Edits to a helical minibinder against NADH:quinone oxidoreductase subunit E

The binder covered a surface of bacterial NADH:quinone oxidoreductase subunit E formed by two helical stretches and their adjoining loops. This surface offered exposed backbone groups, a lysine and a pair of neighbouring aromatic rings. Every structure and effect described here was computed, and none comes from a binding measurement.

Target sequence: MSHETHEHEHGCGCGCQDGQKQFEELTPVLDNYADIPGSLITILQKAQELYGFLSVELMRYIAIETHNSIAKVYGVATFYTQFRFEPVGKYLIMLCQGTACHVNGSEMIEEAVMDYLEIKEGETTADGLFTLNNVACLGCCSLSPVMMINDDTYGQLTKDKVKHILAEIKETEKTIS

Starting binder, 63 residues: PAFLFKFYKYIIHIMVERLFDIKERNPGNPEIDEIIDILLIILKAMHQIIIYLEREEERRRRQ

The predicted pose of the binder on its target:
């Protein structure tokens, strides 16, 4: 039998039917791989590709569909270094730490970002809006200190300018939400 | 060659899943938990070595 026919599709009053609708893009992957030994990493890789990160809901859905505990799914996912368990923020801040930017004070800019957002490098804010990543070079060294937020470039940064930019984005998101 | 690295990684994937299965079949056993944790550390090291060798082989071939 090559199809999923186990009872969770018919008798489950939990979130698996809701998860099935929510994560239906994963169905072909599950059909192809769920019965193959050692395939859990492949399923997790494709799930992250489709949904951006491995939420608790997504991992619970995978656990149900592969007949594994959530503890096993999480354990396998954390064994590898490639998986994200939090969304990359809506605004990805790429702060240049190349040599020219470093000479012009990018460490002070990084400090201002971390203080304002209350996160460390590589982290995402609790509201899910901002992720801070240091990068080696953005190709805009003439504008140093420089950062990009998604597709927008912000140069000649100061602590005050950074705070103003981030505050404007936060205000925009309050209006939208 | 490239297919050998894929094969070794696949073996590691199977072993990782098996270790978690064993852990679940023996709940509340601290000796088994400790042994499994040690084996997972060894497997993680082996996995990183395979990735490193794979990258070095690709770099060498592109020269």
């Amino acid at each position: 039998m090559s199809h999923e026919t186990h009872e969770h599709e018919h008798g489950c009053g939990c979130g698996c039917q809701d998860g099935q609708k929510q994560f239906e893009e994963l169905t072909p992957v599950l059909d192809n791989y769920a019965d193959i030994p050692g395939s859990l990493i492949t399923i997790l890789q494709k799930a992250q590709e489709l949904y951006g990160f491995l939420s608790v809901e997504l991992m619970r859905y995978i656990a149900i569909e592969t007949h594994n505990s959530i503890a096993k799914v999480y354990g396998v996912a954390t064994f590898y270094t490639q998986f994200r368990f939090e969304p990359v923020g809506k605004y990805l801040i790429m702060l240049c730490q190349g040599t020219a930017c470093h000479v012009n004070g990018s460490e002070m800019i990084e400090e201002a970002v971390m203080d304002y957002l209350e996160i460390k490098e590589g982290e995402t804010t609790a509201d899910g809006l901002f992720t801070l990543n240091n990068v080696a070079c953005l190709g805009c060294c003439s504008l140093s200190p420089v950062m990009m937020i998604n597709d927008d470039t912000y140069g000649q940064l100061t602590k005050d300018k950074v705070k103003h930019i981030l505050a404007e984005i936060k205000e925009t998101e309050k209006t939208i939400s | 060659p490239a297919f050998l690295f894929k094969f070794y990684k696949y073996i590691i994937h199977i072993m990782v899943e098996r270790l978690f299965d064993i852990k679940e079949r023996n709940p509340g056993n601290p000796e088994i938990d400790e042994i499994i944790d040690i084996l997972l550390i060894i497997l993680k090291a082996m996995h990183q070595i395979i990735i490193y060798l794979e990258r070095e082989e690709e770099r060498r071939r592109r020269q």

The binder's first helix ran across the target's Pro37–Ile41 and Ser69–Val76 segments, and both of its helices met target Phe79 and Tyr80. Each candidate was made from, and compared with, the best design so far, called the parent. All edits refer to the binder.

(1) The first candidate combined p.Glu17Lys and p.Glu24Asp in the first helix. Glu17 had touched target Gly38, hydrogen-bonded to the backbone of Ser39 and Leu40, and formed a salt bridge with Lys72; Glu24 had hydrogen-bonded to target Ser69. The pair was predicted to diminish binding sharply. No reliable bound arrangement emerged. The charge reversal was the likelier cause, since lysine cannot accept hydrogen bonds from backbone amides and would repel Lys72.

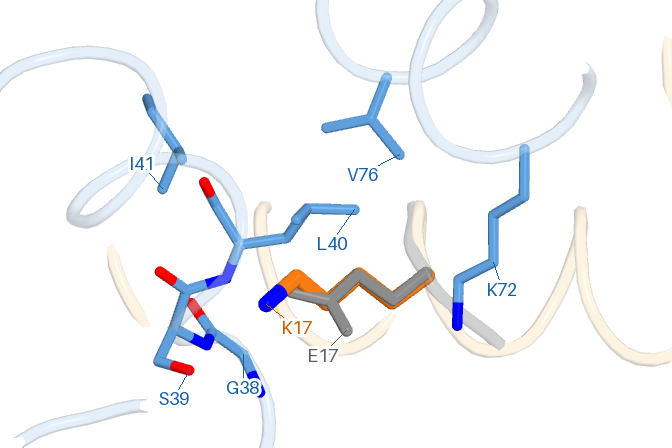
p.Glu17Lys laid onto the parent's pose near target Ser39, Leu40 and Lys72, with the old side chain gray, the new one orange and target residues blue. These views use one predicted model apiece and draw its polar contacts as dashes; the text follows the consensus of the predictions, so the two can differ.

(2) The edit p.Phe20Gly removed a first-helix ring that lay against target Gly75 and Val76. Predicted binding was greatly diminished. The binder could not be placed with confidence, probably because glycine left this nonpolar patch uncovered and made the helix less stable.

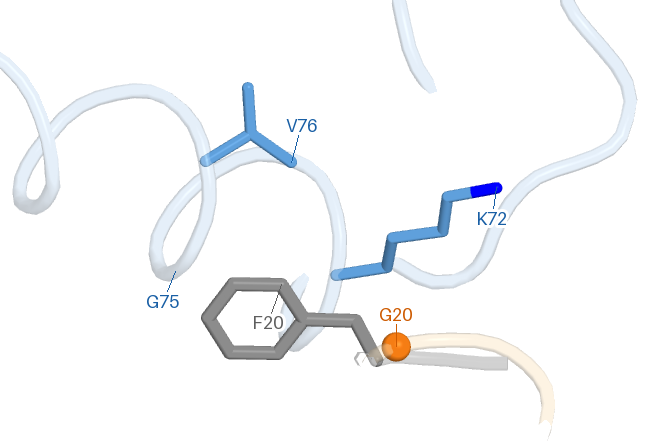
p.Phe20Gly laid onto the parent's pose, with target Lys72, Gly75 and Val76.

(3) In p.Lys6Ser, a first-helix lysine with no lasting target contact became a small, neutral residue. Binding was predicted to stay about the same. Serine also made no stable contact, suggesting that the interface did not rely on this charge.

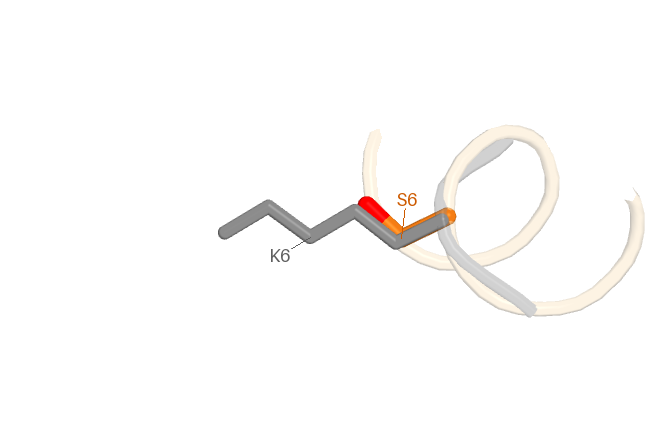
p.Lys6Ser, with the parent laid onto the new pose and no target residue near enough to draw.

(4) Two first-helix rings were replaced by p.Phe7Leu and p.Phe20Leu. Phe7 had no regular partner, whereas Phe20 covered target Gly75 and Val76. Predicted binding hardly moved. Leu7 stayed off the interface and Leu20 covered the same two residues, so position 20 apparently needed hydrophobic bulk but not necessarily a ring.

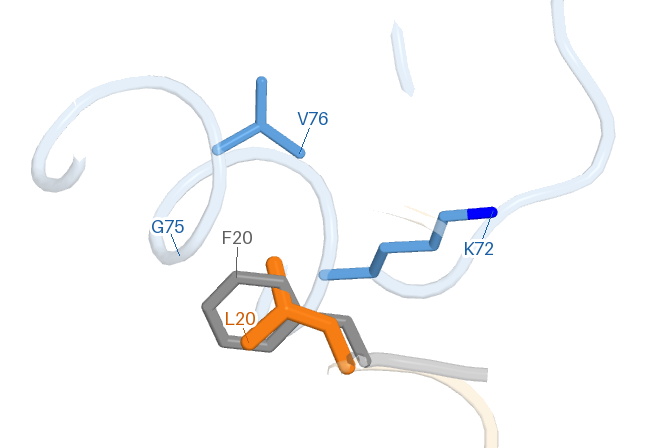
p.Phe20Leu beside target Lys72, Gly75 and Val76.

(5) This candidate paired p.Arg18Gln with p.Glu24Asp, both in the first helix. Arg18 had no persistent target contact, and Glu24 hydrogen-bonded to target Ser69. Together the edits were predicted to boost binding, and the candidate became the parent. Gln18 gained no partner and Asp24 kept the bond, so the contacts did not explain the gain, and neither edit could be credited alone. The tolerance of Asp24 did further implicate Lys17 in candidate 1.

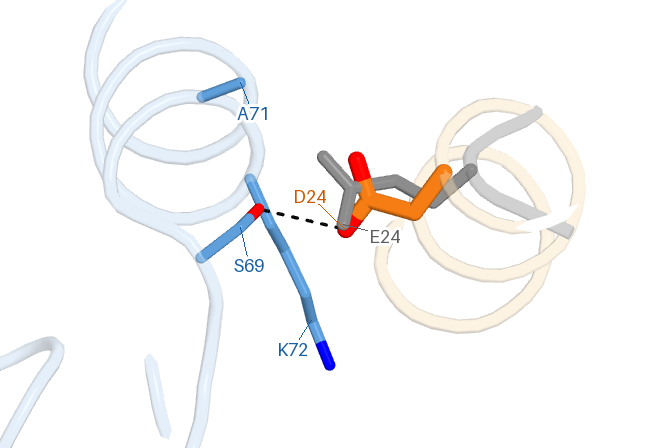
p.Glu24Asp with target Ser69, Ala71 and Lys72.

(6) In the second helix, p.His47Tyr replaced a histidine resting against target Tyr80. A boost in binding was predicted, and the edit was carried forward into a new parent. Tyr47 still met Tyr80, and binder Ile12 regained a contact with target Phe79 that the starting design had made. The larger ring probably fitted this aromatic patch more fully.

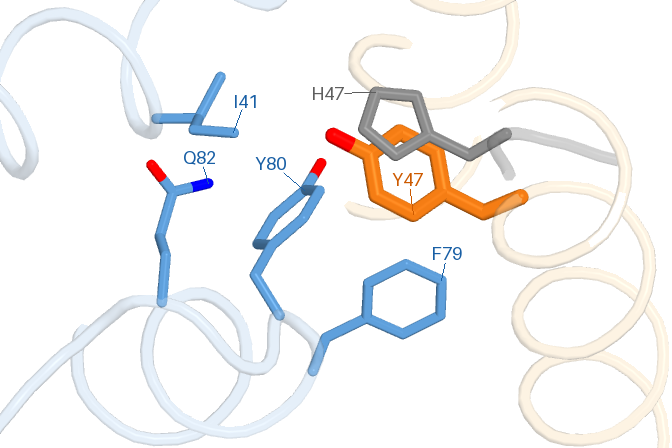
p.His47Tyr among target Ile41, Phe79, Tyr80 and Gln82.

(7) The edits p.Ile14Val and p.Gln48Glu altered one residue in each helix. Ile14 had only grazed target Pro37 and Gly38, and Gln48 had no consistent partner. Predicted binding remained level with the parent's. Val14 settled against Pro37, Glu48 brushed target Thr81, and binder Lys44 hydrogen-bonded to the backbone of target Phe79. These contacts at the rim seemed to add little.

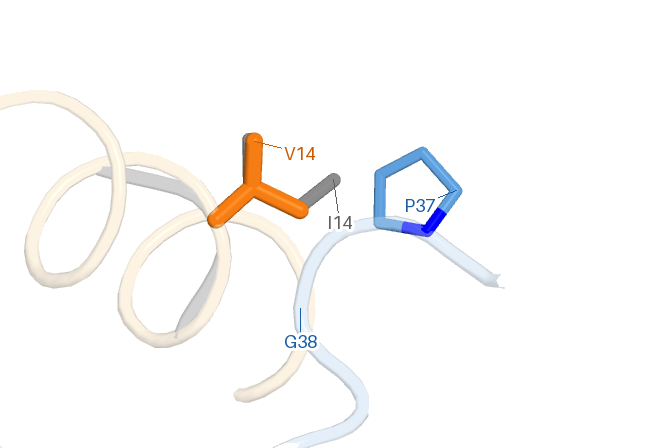
p.Ile14Val next to target Pro37 and Gly38.

(8) With p.Ile51Met, a second-helix residue lacking regular target contact became a more flexible hydrophobe. No real change in binding was predicted. Methionine found no partner either, presumably lying too far from the target.

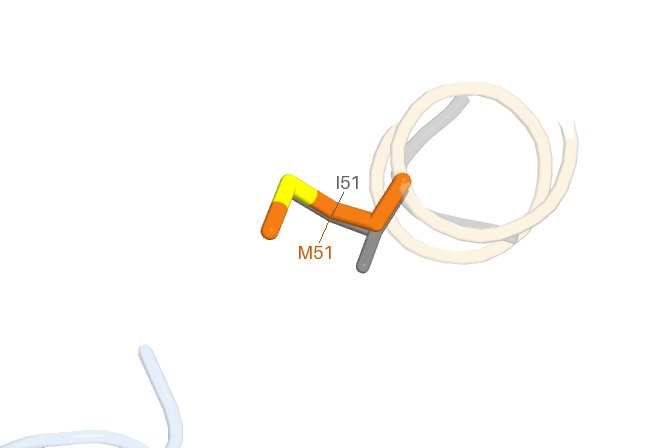
p.Ile51Met, with no target residue close enough to show.

(9) Here p.Gln48Glu was tested alone, placing an acid where glutamine had made no sustained contact. The edit was predicted to leave binding essentially unchanged. The light touch on target Thr81 and the bond from binder Lys44 to the Phe79 backbone both returned, which tied them to this edit but again brought no evident benefit.

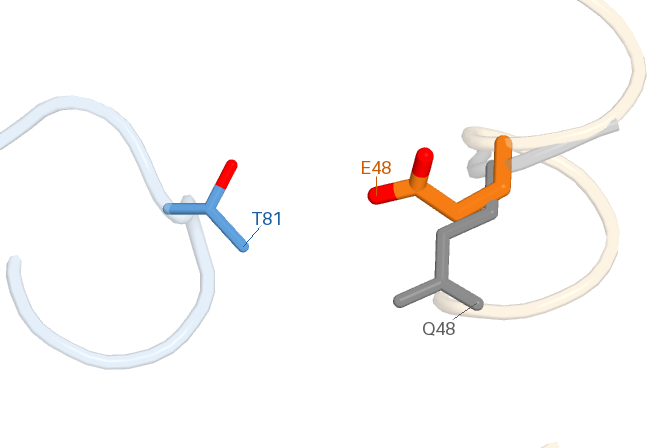
p.Gln48Glu near target Thr81.

(10) The edit p.Ile12Phe enlarged a first-helix side chain that sat against target Phe79. It was predicted to diminish binding severely. Phe12 held no stable target contact, and binder Tyr10 lost its hydrogen bond to the backbone of target Pro37. The rigid ring may have been too large for the space, shifting the helix.

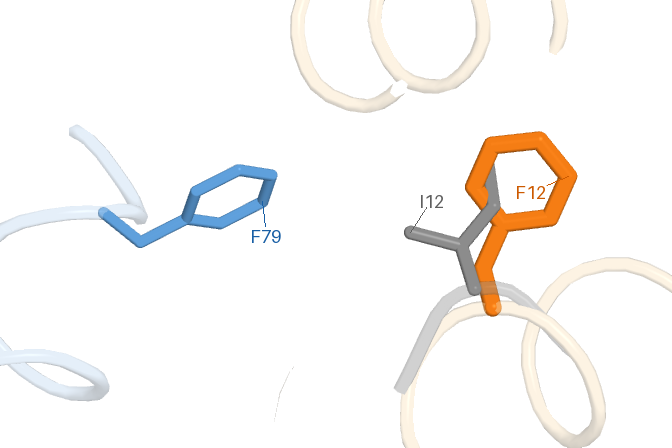
p.Ile12Phe with target Phe79.

(11) This candidate carried p.Glu17Gln and p.Tyr47Phe. Glu17 had bonded to the target backbone at Ser39 and Leu40 and paired with Lys72, while Tyr47 lay against target Tyr80. Predicted binding fell far below the parent's. Gln17 kept the Leu40 bond but lost the Ser39 bond and the salt bridge, and binder His13 lost contact with target Gly38. Phe47 still met Tyr80. The missing charge was the more plausible cause, although a role for the tyrosine hydroxyl could not be excluded.

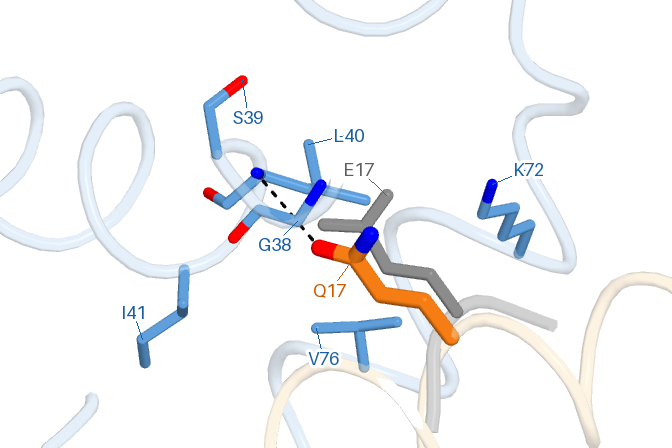
p.Glu17Gln with target Gly38, Ser39, Leu40 and Lys72.

(12) In p.Ile14Tyr, a large ring replaced the isoleucine that skimmed target Pro37 and Gly38. Diminished binding was predicted. Tyr14 leaned on Pro37 and binder Glu17 gained a hydrogen bond to the Gly38 backbone, but binder His13 lost its contact with Gly38. Since valine had been tolerated, the extra bulk probably disturbed the fit against this loop.

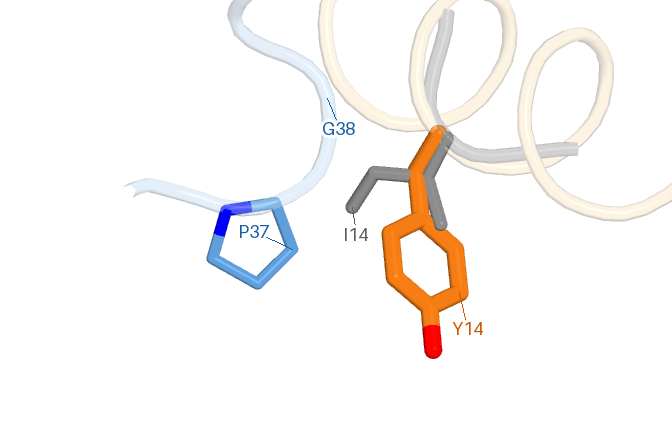
p.Ile14Tyr beside target Pro37 and Gly38.

(13) Near the amino terminus, p.Ala2Ser added a hydroxyl to a residue without a settled target contact. Predicted binding was comparable to the parent's. Serine likewise remained outside the interface, which probably accounted for the lack of effect.

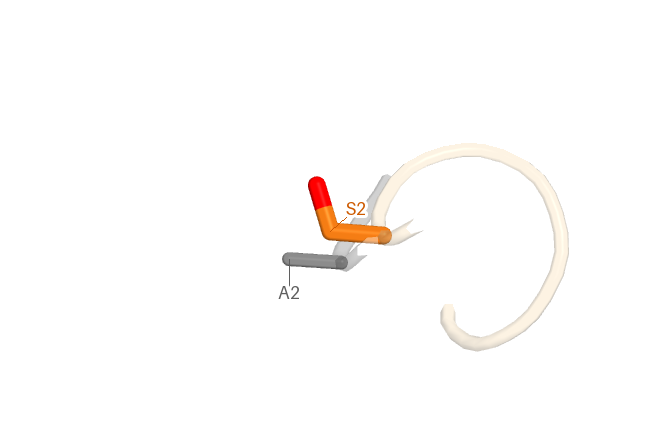
p.Ala2Ser, with no target residue within drawing range.

(14) The edit p.Asp21Tyr replaced a first-helix acid that formed a salt bridge with target Lys72. This was predicted to diminish binding. Tyr21 made only glancing contact with the lysine, binder Glu17 lost its own salt bridge to it, and binder Ile12 parted from target Phe79. Asp21 may have helped hold Lys72 where both acids could reach it.

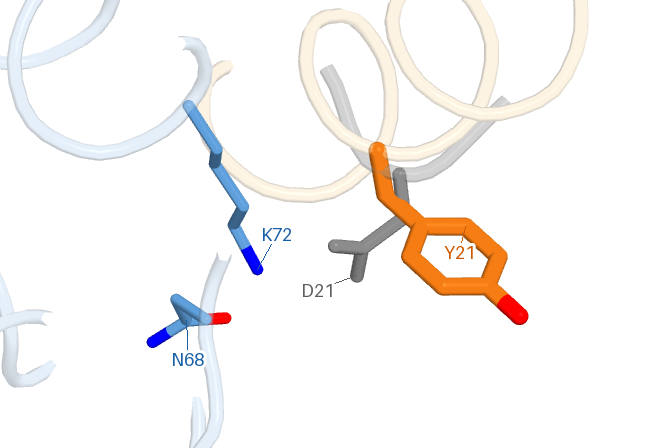
p.Asp21Tyr with target Asn68 and Lys72.

(15) The edits p.Asp21Glu and p.Tyr47Asn changed, respectively, a salt-bridge partner of target Lys72 and the ring against target Tyr80. Binding was predicted to be much diminished. Glu21 kept its salt bridge, but Asn47 scarcely reached Tyr80; binder Glu17 lost Lys72, and binder Ile12 lost target Phe79. Both the missing ring and displacement of the lysine by a longer acid could have contributed.

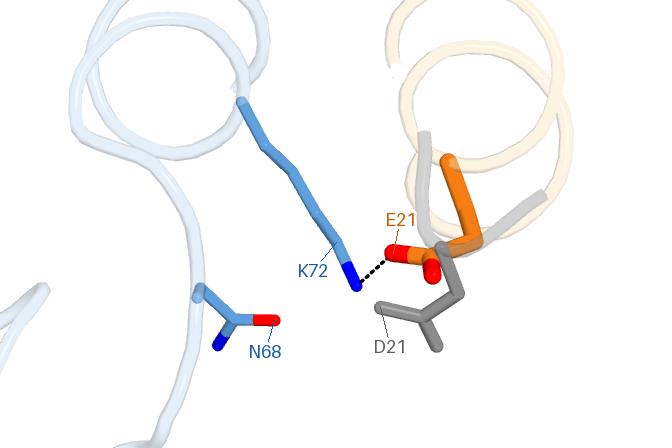
p.Asp21Glu with target Asn68 and Lys72.

(16) This candidate joined p.Ile14Val, at the residue lightly touching target Pro37 and Gly38, with p.Asn29Asp, at a loop residue with no fixed partner. The prediction showed no appreciable shift in binding. Val14 again met Pro37, Asp29 gained no contact, and binder Glu17 added a bond to the Gly38 backbone. As in candidate 12, that extra bond did not signal a better design.

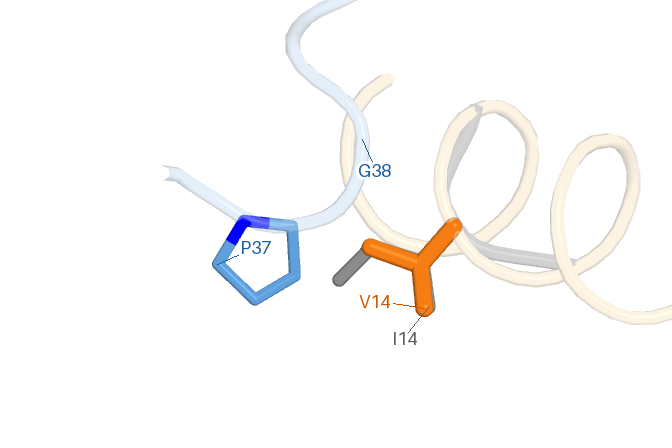
p.Ile14Val against target Pro37 and Gly38.

(17) On its own, p.Asn29Asp added a charge to the loop between the binder's helices, where asparagine had not engaged the target. Predicted binding held steady. Aspartate did not engage it either, consistent with a loop that mainly served as a connector.

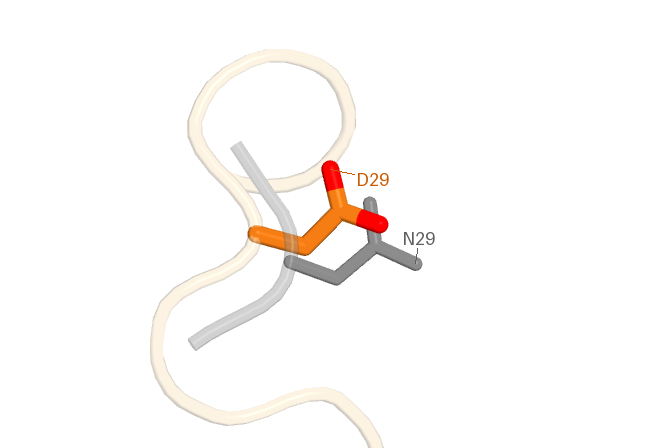
p.Asn29Asp, with no target residue nearby to draw.

(18) In the second helix, p.Leu43Ile and p.Lys44Glu altered two residues that pressed against target Phe79. The combination was predicted to diminish binding. Both replacements still touched Phe79, but binder Ile12 no longer did. Altered branching or the reversed charge may have upset the packing around the ring; the two effects were not separated.

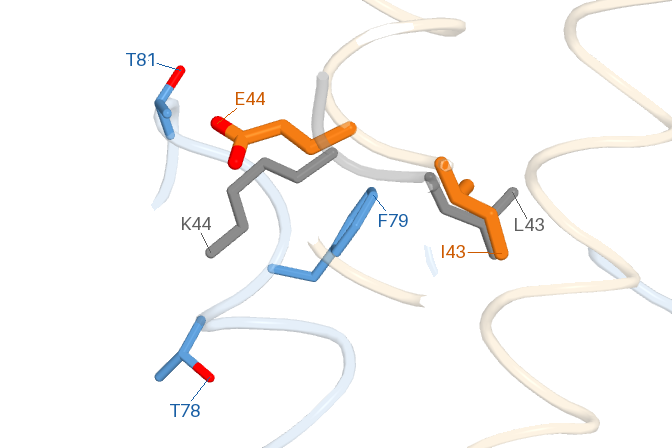
p.Leu43Ile and p.Lys44Glu with target Thr78, Phe79 and Thr81.

The best design overall was candidate 6, which carried p.Arg18Gln, p.Glu24Asp and p.His47Tyr. It had a confidently modelled interface and was predicted to bind better than the starting design.

Final binder: PAFLFKFYKYIIHIMVEQLFDIKDRNPGNPEIDEIIDILLIILKAMYQIIIYLEREEERRRRQ

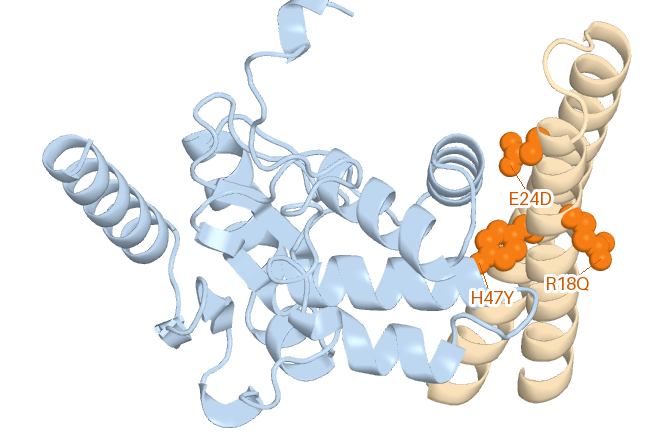
The final complex, with the target pale blue, the binder pale orange and side chains that differ from the start as orange spheres.

For this target, the predictions favored a binder with two acids at target Lys72: glutamate at position 17, which also bonded to the Ser39 and Leu40 backbone, and aspartate at 21. They favored a substantial hydrophobe at binder position 20, phenylalanine or leucine, over target Gly75 and Val76. Target Phe79 was best served by a close cluster of binder Ile12, Val16, Leu40, Leu43 and Lys44, and target Tyr80 by tyrosine at 47. Binder Tyr10, His13 and Asp24 supplied hydrogen bonds to target Pro37, Tyr80 and Ser69, respectively, although the first two were never varied.

The predictions argued against removing the charge at 17 or 21, placing glycine at 20, or putting bulky rings at 12 or 14. Asparagine at 47 and the changes at 43 and 44 also looked unfavorable, but were tested only in pairs. The edits tried at binder positions 2, 6, 7, 29, 48 and 51, outside the core of the interface, made little predicted difference.